Mutations in a nanobody against periplasmic divalent cation tolerance protein

The nanobody covers a surface of the periplasmic divalent cation tolerance protein formed by two helices, strands bearing aromatic side chains, and adjoining loops. CDR1 and CDR2 face the helical side, while CDR3 runs along a loop and onto the strands. All structures and binding changes described here come from computation rather than measurement.

Target: MDSIVLVYTTFSNLEEARAISEELLNKKLIICVNIFPKVNSLYLWKGEIHNSYEIVTIMKSRSDQVDGIIKKIEAMHSYDQPAVIVIPIEKTNKSFTNWVNNVLI

Starting nanobody: QVQLQESGGGLVQAGGSLRLSCAASGSTISKNVMGWYRQAPGKQRELLASIFPSLAANYADSVKDRFTISRDNAKNTVYLQINSLKPEDTAVYYCNSIRYRYPDVYDEYWGQGTQVTVSS

Co-folded model of the target and the binder:
């Protein structure tokens, strides 16, 4: 049984996040996305803590779409090493599951 | 590693148009964020437009309706179409290329610039 997943990734620019999200929606790889336009990012790089602002997206889809989502994001993303993280969902309400299955083929 | 060469500048009358080109060599730019800047005498260099690998583009408010950035990855080239030119657009125009590893970790490359002069 294919499960519902969240897909998390980040961008340096809001217009990039919108363009990639719209491509994924148009290809029916995801059914919806939340875009968080300004998130403070802290991360390690060469042993030092870096601080920057990023755009966060949380996408909703089905587990059988994951490989296609990752491939598309990596192809379009401006980062060399974007984090594309899939979060499996233990449970969701039935009406949401039905909607996902009706939209995604 | 990336070398950038701008062209297409020159003298143009107010109201005219130019198409600036930025040819890249040494590495492909298909994964890079490309930008156009300008610097007028006595002014700070300003960002005019940027274009992402996704083809998302951003524009400074001062040029939003007159300038269009585009890219042709097959030719390893970025363009800036500059329309309805005004004397205040007179500046040296620079191409910029950024290869991001992550938000603030990147390699940055600049061209030598091309002069645009707008006469009244």

Numbering is sequential along each chain and follows no antibody scheme. Mutations are always in the nanobody, and each variant is built from and compared with the incumbent, the best design so far.

(1) A56L/Y100L/V105I alters CDR2 residue A56, which touches target E15, and CDR3 residues Y100 and V105, which rest on target Y79 and W45. When it is introduced into the starting design, predicted binding improves. L56 adds target E16, I105 adds H50, and L100 adds S78 while preserving a backbone hydrogen bond to D80. Broader aliphatic packing may explain the gain, though no single mutation can be credited. All three are carried forward.

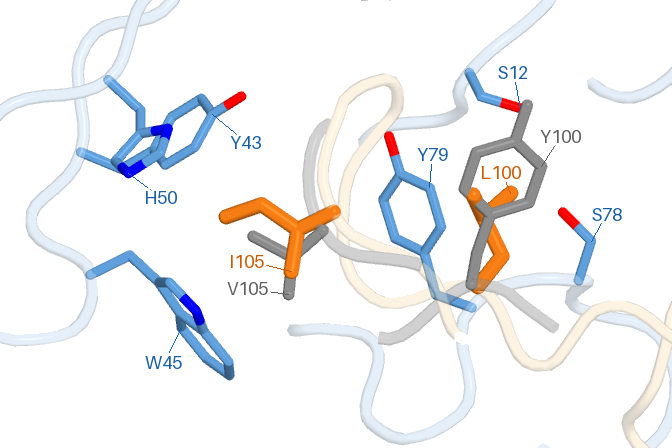
Y100L/V105I near target W45, H50, S78 and Y79, with old side chains gray, new ones orange and target residues blue. Each close-up shows one of several predicted models, with close polar atoms joined by dashes; the text follows the consensus of the predictions, so the two can differ.

(2) R101G removes a CDR3 side chain lying against target W45. If it is engineered into the incumbent, the target is expected to find a far looser partner. No reliable binding geometry emerges, perhaps because glycine both uncovers the tryptophan and loosens the loop.

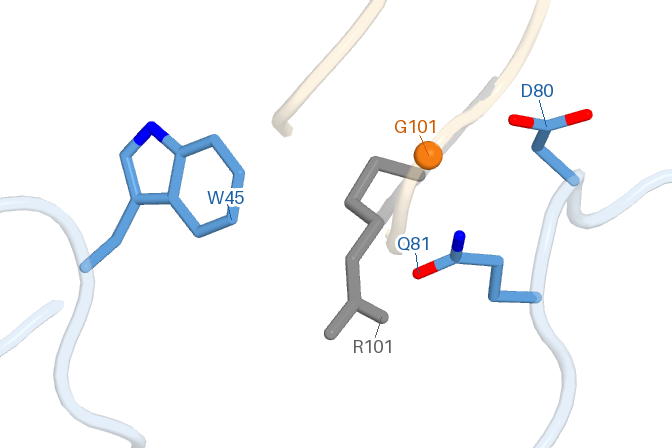
R101G with target W45, D80 and Q81.

(3) F52W/S54F enlarges two CDR2 residues: F52 contacts target N13, E16 and S78, and S54 shares a backbone hydrogen bond with target M76. This variant is a weaker predicted binder. W52 keeps the same partners, while F54 reaches target A19 and E23 but loses the backbone bond, which the extra packing may not repay.

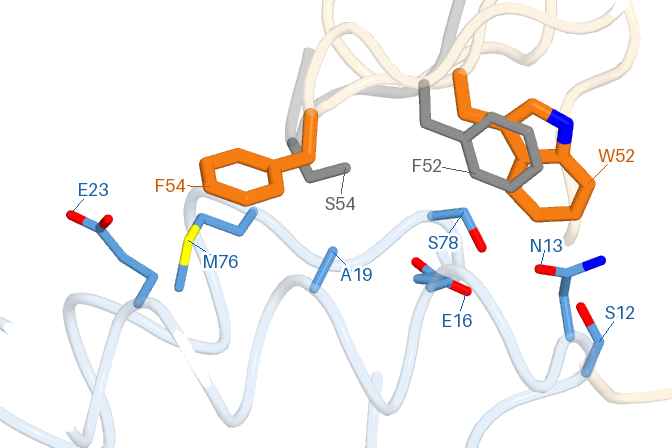
F52W/S54F with target N13, E16, A19, E23, M76 and S78.

(4) R101M replaces the arginine against target W45 with an uncharged chain. The computed consequence is improved binding. M101 still contacts W45, and nanobody Y102 now joins it there. Methionine plausibly covers the indole ring without the cost of partly burying a charge. The mutation is carried forward.

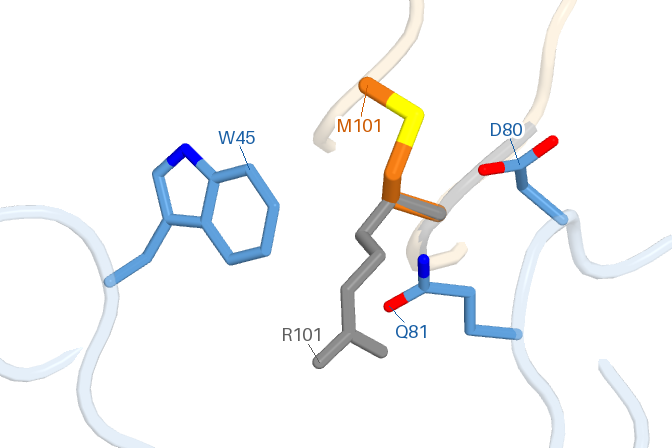
R101M with target W45, D80 and Q81.

(5) Y102V removes a CDR3 ring that touches target Y43 and W45. When it is introduced, modelled binding weakens. V102 retains only Y43, suggesting that valine is too short to span both aromatics.

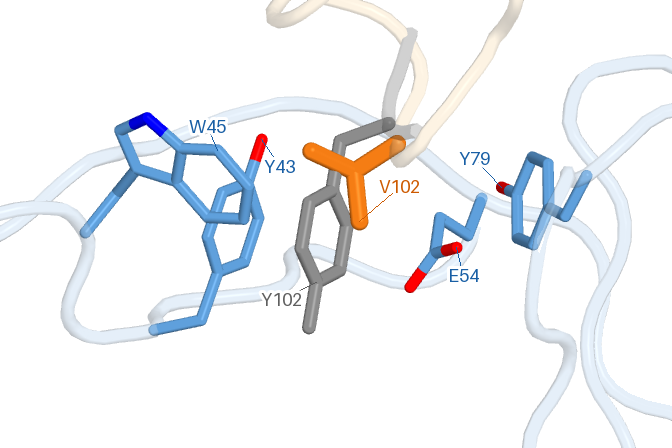
Y102V with target Y43, W45, E54 and Y79.

(6) D104S replaces the CDR3 aspartate hydrogen-bonded to target Y43 and H50. With this change, the target is predicted to find the nanobody a looser partner. S104 bonds only to Y43; a short hydroxyl probably cannot bridge the pair as a carboxylate does.

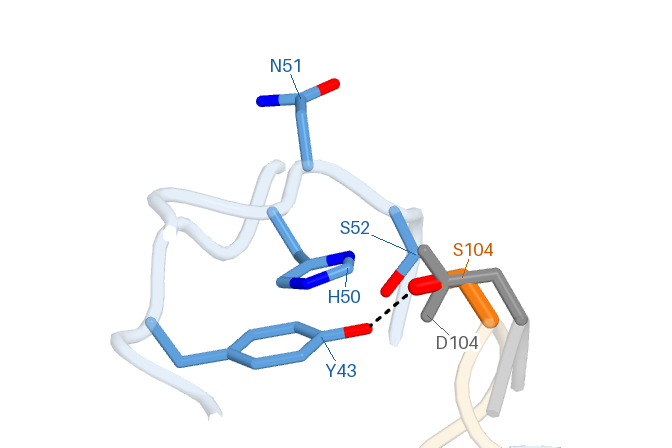
D104S with target Y43, H50, N51 and S52.

(7) F52N puts a small amide in place of the CDR2 ring against target N13, E16 and S78. The variant is a weaker binder in the model. N52 merely grazes E16, so lost aromatic packing is the likely cause.

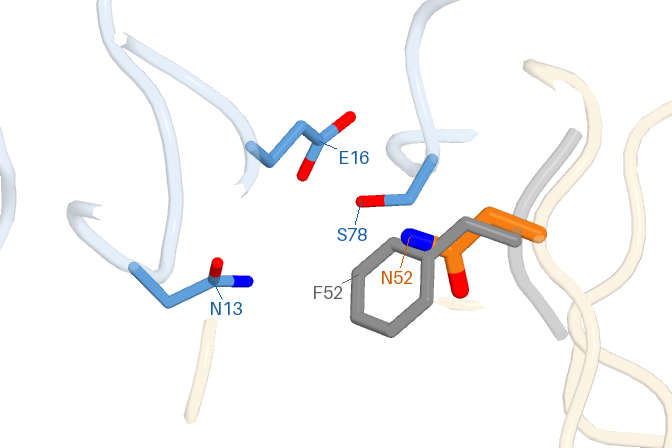
F52N with target N13, E16 and S78.

(8) L100F/P103A changes the CDR3 leucine on target S78 and Y79 and the proline nestled among target S12, S52, E54 and Y79. Predicted binding worsens greatly. F100 keeps the leucine's contacts, whereas A103 gives up target S12 and S52 and meets Y43, and CDR2 loses its backbone bond to M76. Losing proline's rigidity may reseat the loop, although neither mutation is isolated.

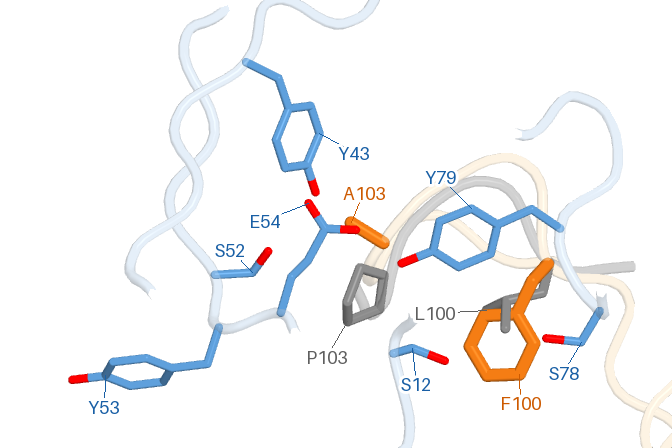
L100F/P103A with target S12, Y43, S52, E54, S78 and Y79.

(9) F52N/L100N/P103Q places amides at three packing positions, whose target partners include E16, S78 and Y79. When it is introduced, computed binding is much weaker. The nanobody cannot be placed with confidence. F52N is already unfavorable alone, and stripping nonpolar surface from CDR3 probably compounds the loss.

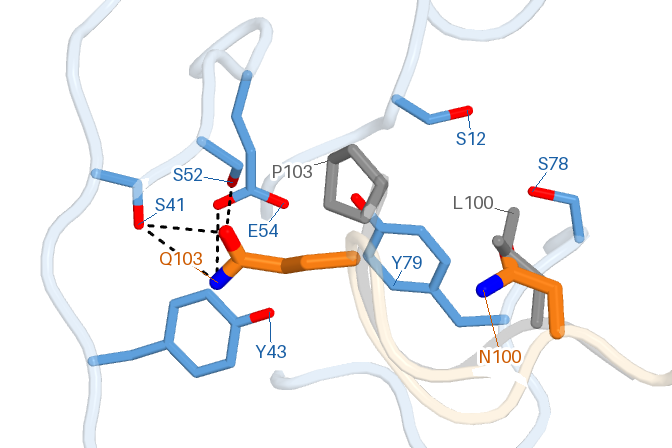
L100N/P103Q with target S12, Y43, S52, E54, S78 and Y79.

(10) R99Y replaces the CDR3 arginine that forms a salt bridge with target D80. The target is expected to find this nanobody a much looser partner. Y99 still touches and hydrogen-bonds to D80, but nanobody Y102 and P103 lose some packing. The charge pair appears to anchor the loop in a way that tyrosine cannot.

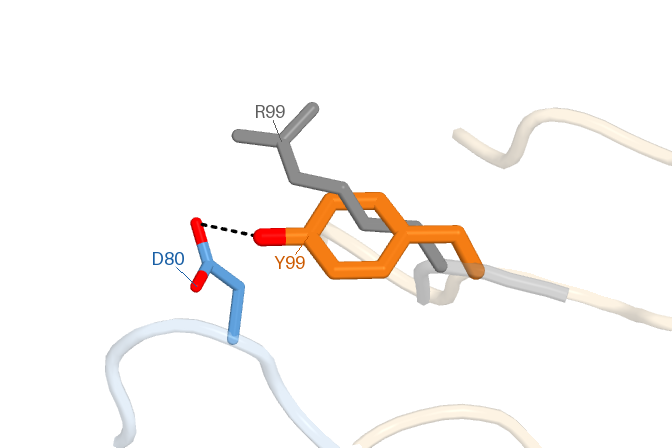
R99Y with target D80.

(11) F52Y/N58L adds a hydroxyl to the ring on target N13, E16 and S78 and replaces a CDR2 asparagine that has no persistent partner. The variant is a stronger predicted binder. Y52 hydrogen-bonds to target N13, L58 lies against E15, and L56 extends to A19. Both the new bond and fuller coverage of the helix may contribute. The pair is carried forward.

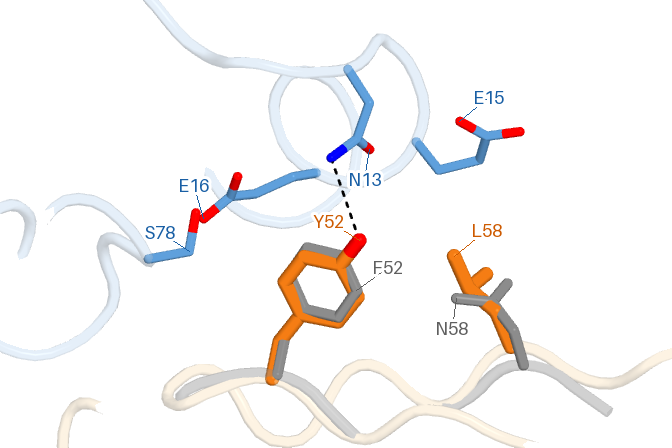
F52Y/N58L with target N13, E15, E16 and S78.

(12) L56A/L100Y/M101A reverts the leucines on the target's E15–A19 helical stretch and S78–Y79 loop, and shortens the methionine on target W45 and D80. The modelled consequence is far worse binding. A56 keeps only E15 and Y100 loses S78. A101 still touches W45 and gains backbone bonds to target D80 and Q81, which apparently cannot offset the reduced packing.

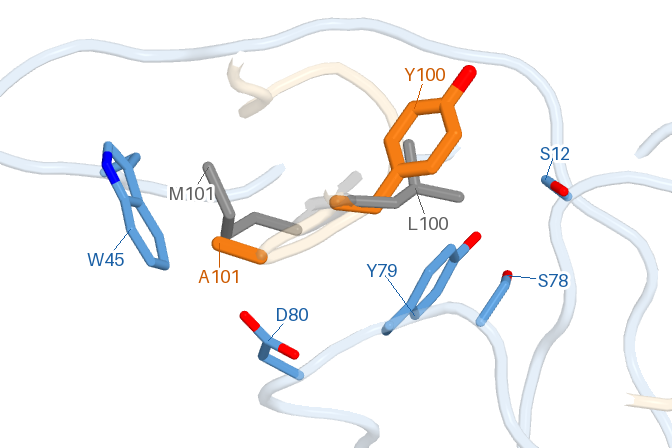
L100Y/M101A with target W45, S78, Y79 and D80.

(13) Y102T/P103Y/D104Q rewrites the CDR3 segment that engages the target's strands, including Y43, W45, H50 and E54. When it is introduced, predicted binding falls sharply. T102 moves to target Y79, Y103 lies against S41, Y43 and E54, and Q104 loses the aspartate's hydrogen bonds. Nanobody M101 also leaves W45, suggesting a displaced loop.

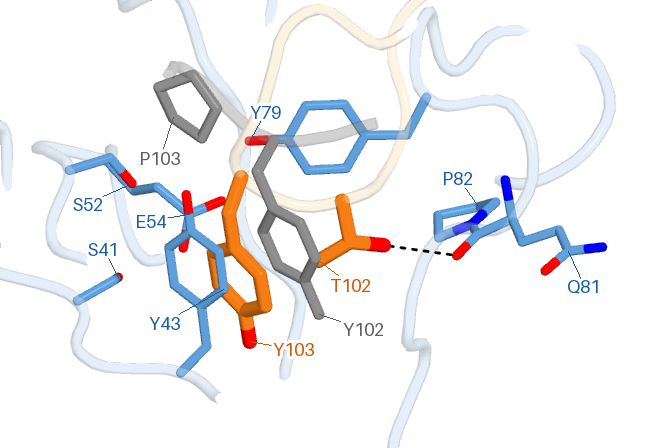
Y102T/P103Y with target S41, Y43, E54 and Y79, the old binder superposed on the new pose.

(14) S54G/L100F/M101K alters the serine bonded to target M76, the leucine on S78 and Y79, and the methionine on W45 and D80. The target is predicted to find this a far looser partner. G54 bonds to target A75 instead, F100 keeps the existing contacts, and K101 forms a salt bridge with D80. Elsewhere, contacts with target E15 and H50 are lost, but these changes do not clearly explain so large an effect.

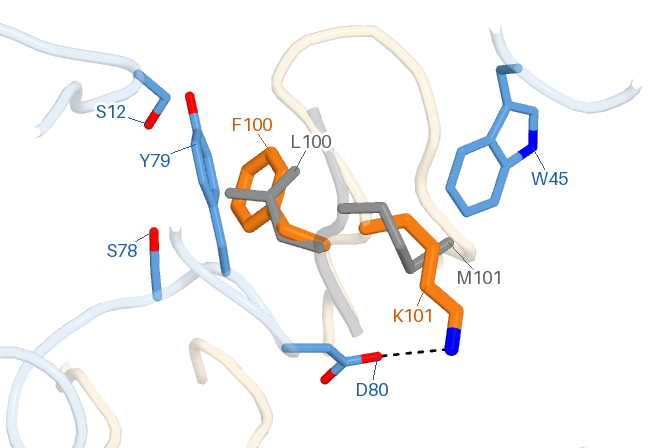
L100F/M101K with target W45, S78, Y79 and D80.

(15) K31E/Y52A/L56R reverses the charge of a CDR1 lysine bonded to the backbone of target E74 and H77, removes the ring at target N13, and replaces the leucine on target E15, E16 and A19. The variant is a much weaker computed binder. No dependable complex is obtained. Glutamate cannot donate lysine's hydrogen bonds, and CDR2 packing probably suffers too.

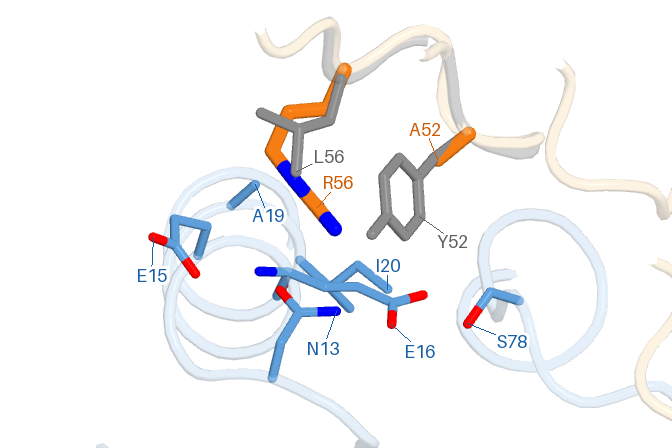
Y52A/L56R with target N13, E15, E16, A19 and S78, the variant superposed on the earlier design's pose.

(16) K31H changes only the lysine bonded to target E74 and H77. Predicted binding holds about level. H31 just brushes target E74, A75, H77 and S78, implying that the lysine's hydrogen bonds contribute little net benefit. The incumbent keeps K31.

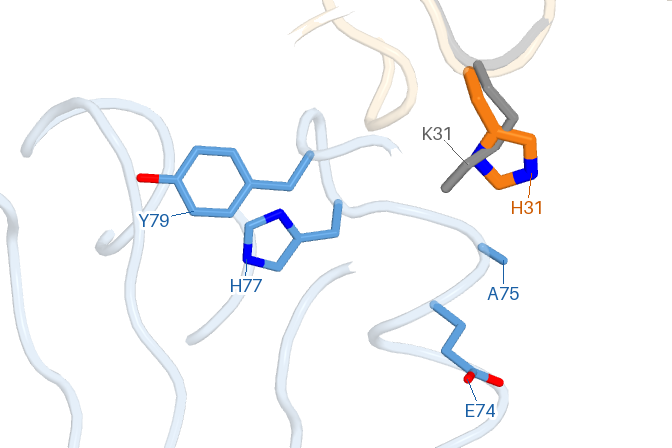
K31H with target E74, A75, H77 and Y79.

(17) L56E/Y102N replaces the leucine on target E15, E16 and A19 and the tyrosine on target Y43 and W45. When it is introduced, modelled binding is greatly weakened. The nanobody's placement becomes uncertain. Repulsion between glutamates and loss of the aromatic ring are both plausible causes.

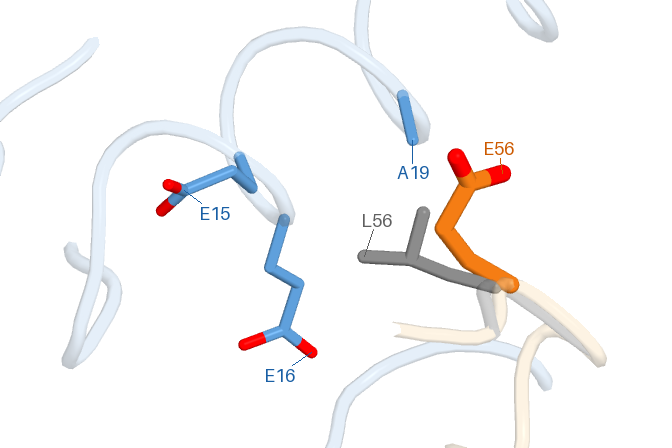
L56E with target E15, E16 and A19, the variant superposed on the earlier design's pose.

(18) Y52V/P53I/L56R changes the CDR2 tyrosine at target N13, E16 and S78, the proline on S78, and the leucine on E15, E16 and A19. The target is expected to find this a much looser partner. V52 only skims S78, I53 shifts to target M76, and R56 finds no lasting contact despite the nearby glutamates. This helix seems to favor close packing over an opposite charge.

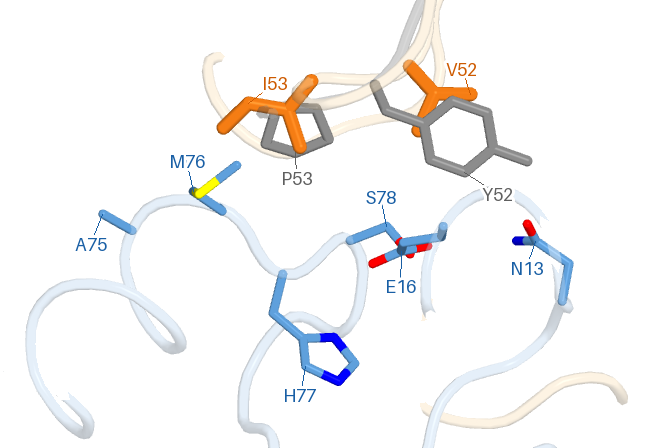
Y52V/P53I with target N13, E16, M76 and S78.

The best design overall is variant 11, which carries F52Y/A56L/N58L/Y100L/R101M/V105I. It is predicted to bind far better than the starting nanobody, through a confidently modelled interface.

Final nanobody: QVQLQESGGGLVQAGGSLRLSCAASGSTISKNVMGWYRQAPGKQRELLASIYPSLLALYADSVKDRFTISRDNAKNTVYLQINSLKPEDTAVYYCNSIRLMYPDIYDEYWGQGTQVTVSS

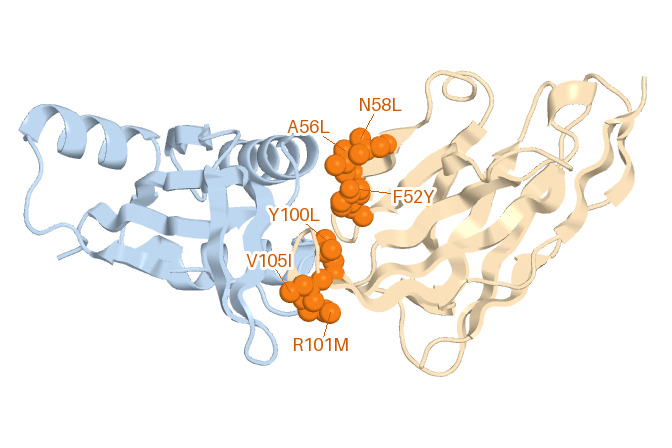
The final complex, with the target pale blue, the nanobody pale orange and side chains that differ from the start as orange spheres.

The predictions favor a CDR3 that combines specific polar anchors with nonpolar packing. The anchors are R99, paired with target D80, and D104, bridging target Y43 and H50. Target W45 is best served by methionine at nanobody position 101 and an aromatic ring at 102. Single mutations support each of these choices, while support for L100, P103 and I105 comes only from combined changes. In CDR2, the predictions favor a ring at 52, best as tyrosine together with L58, and, again from combined changes, P53, S54 and a leucine at 56 against the acidic helix. CDR1 position 31 tolerates histidine. The changes they disfavor are losing the charge at 99, glycine at 101, small side chains at 52 or 102, serine at 104, and combinations that replace P103 or put either charge at 56.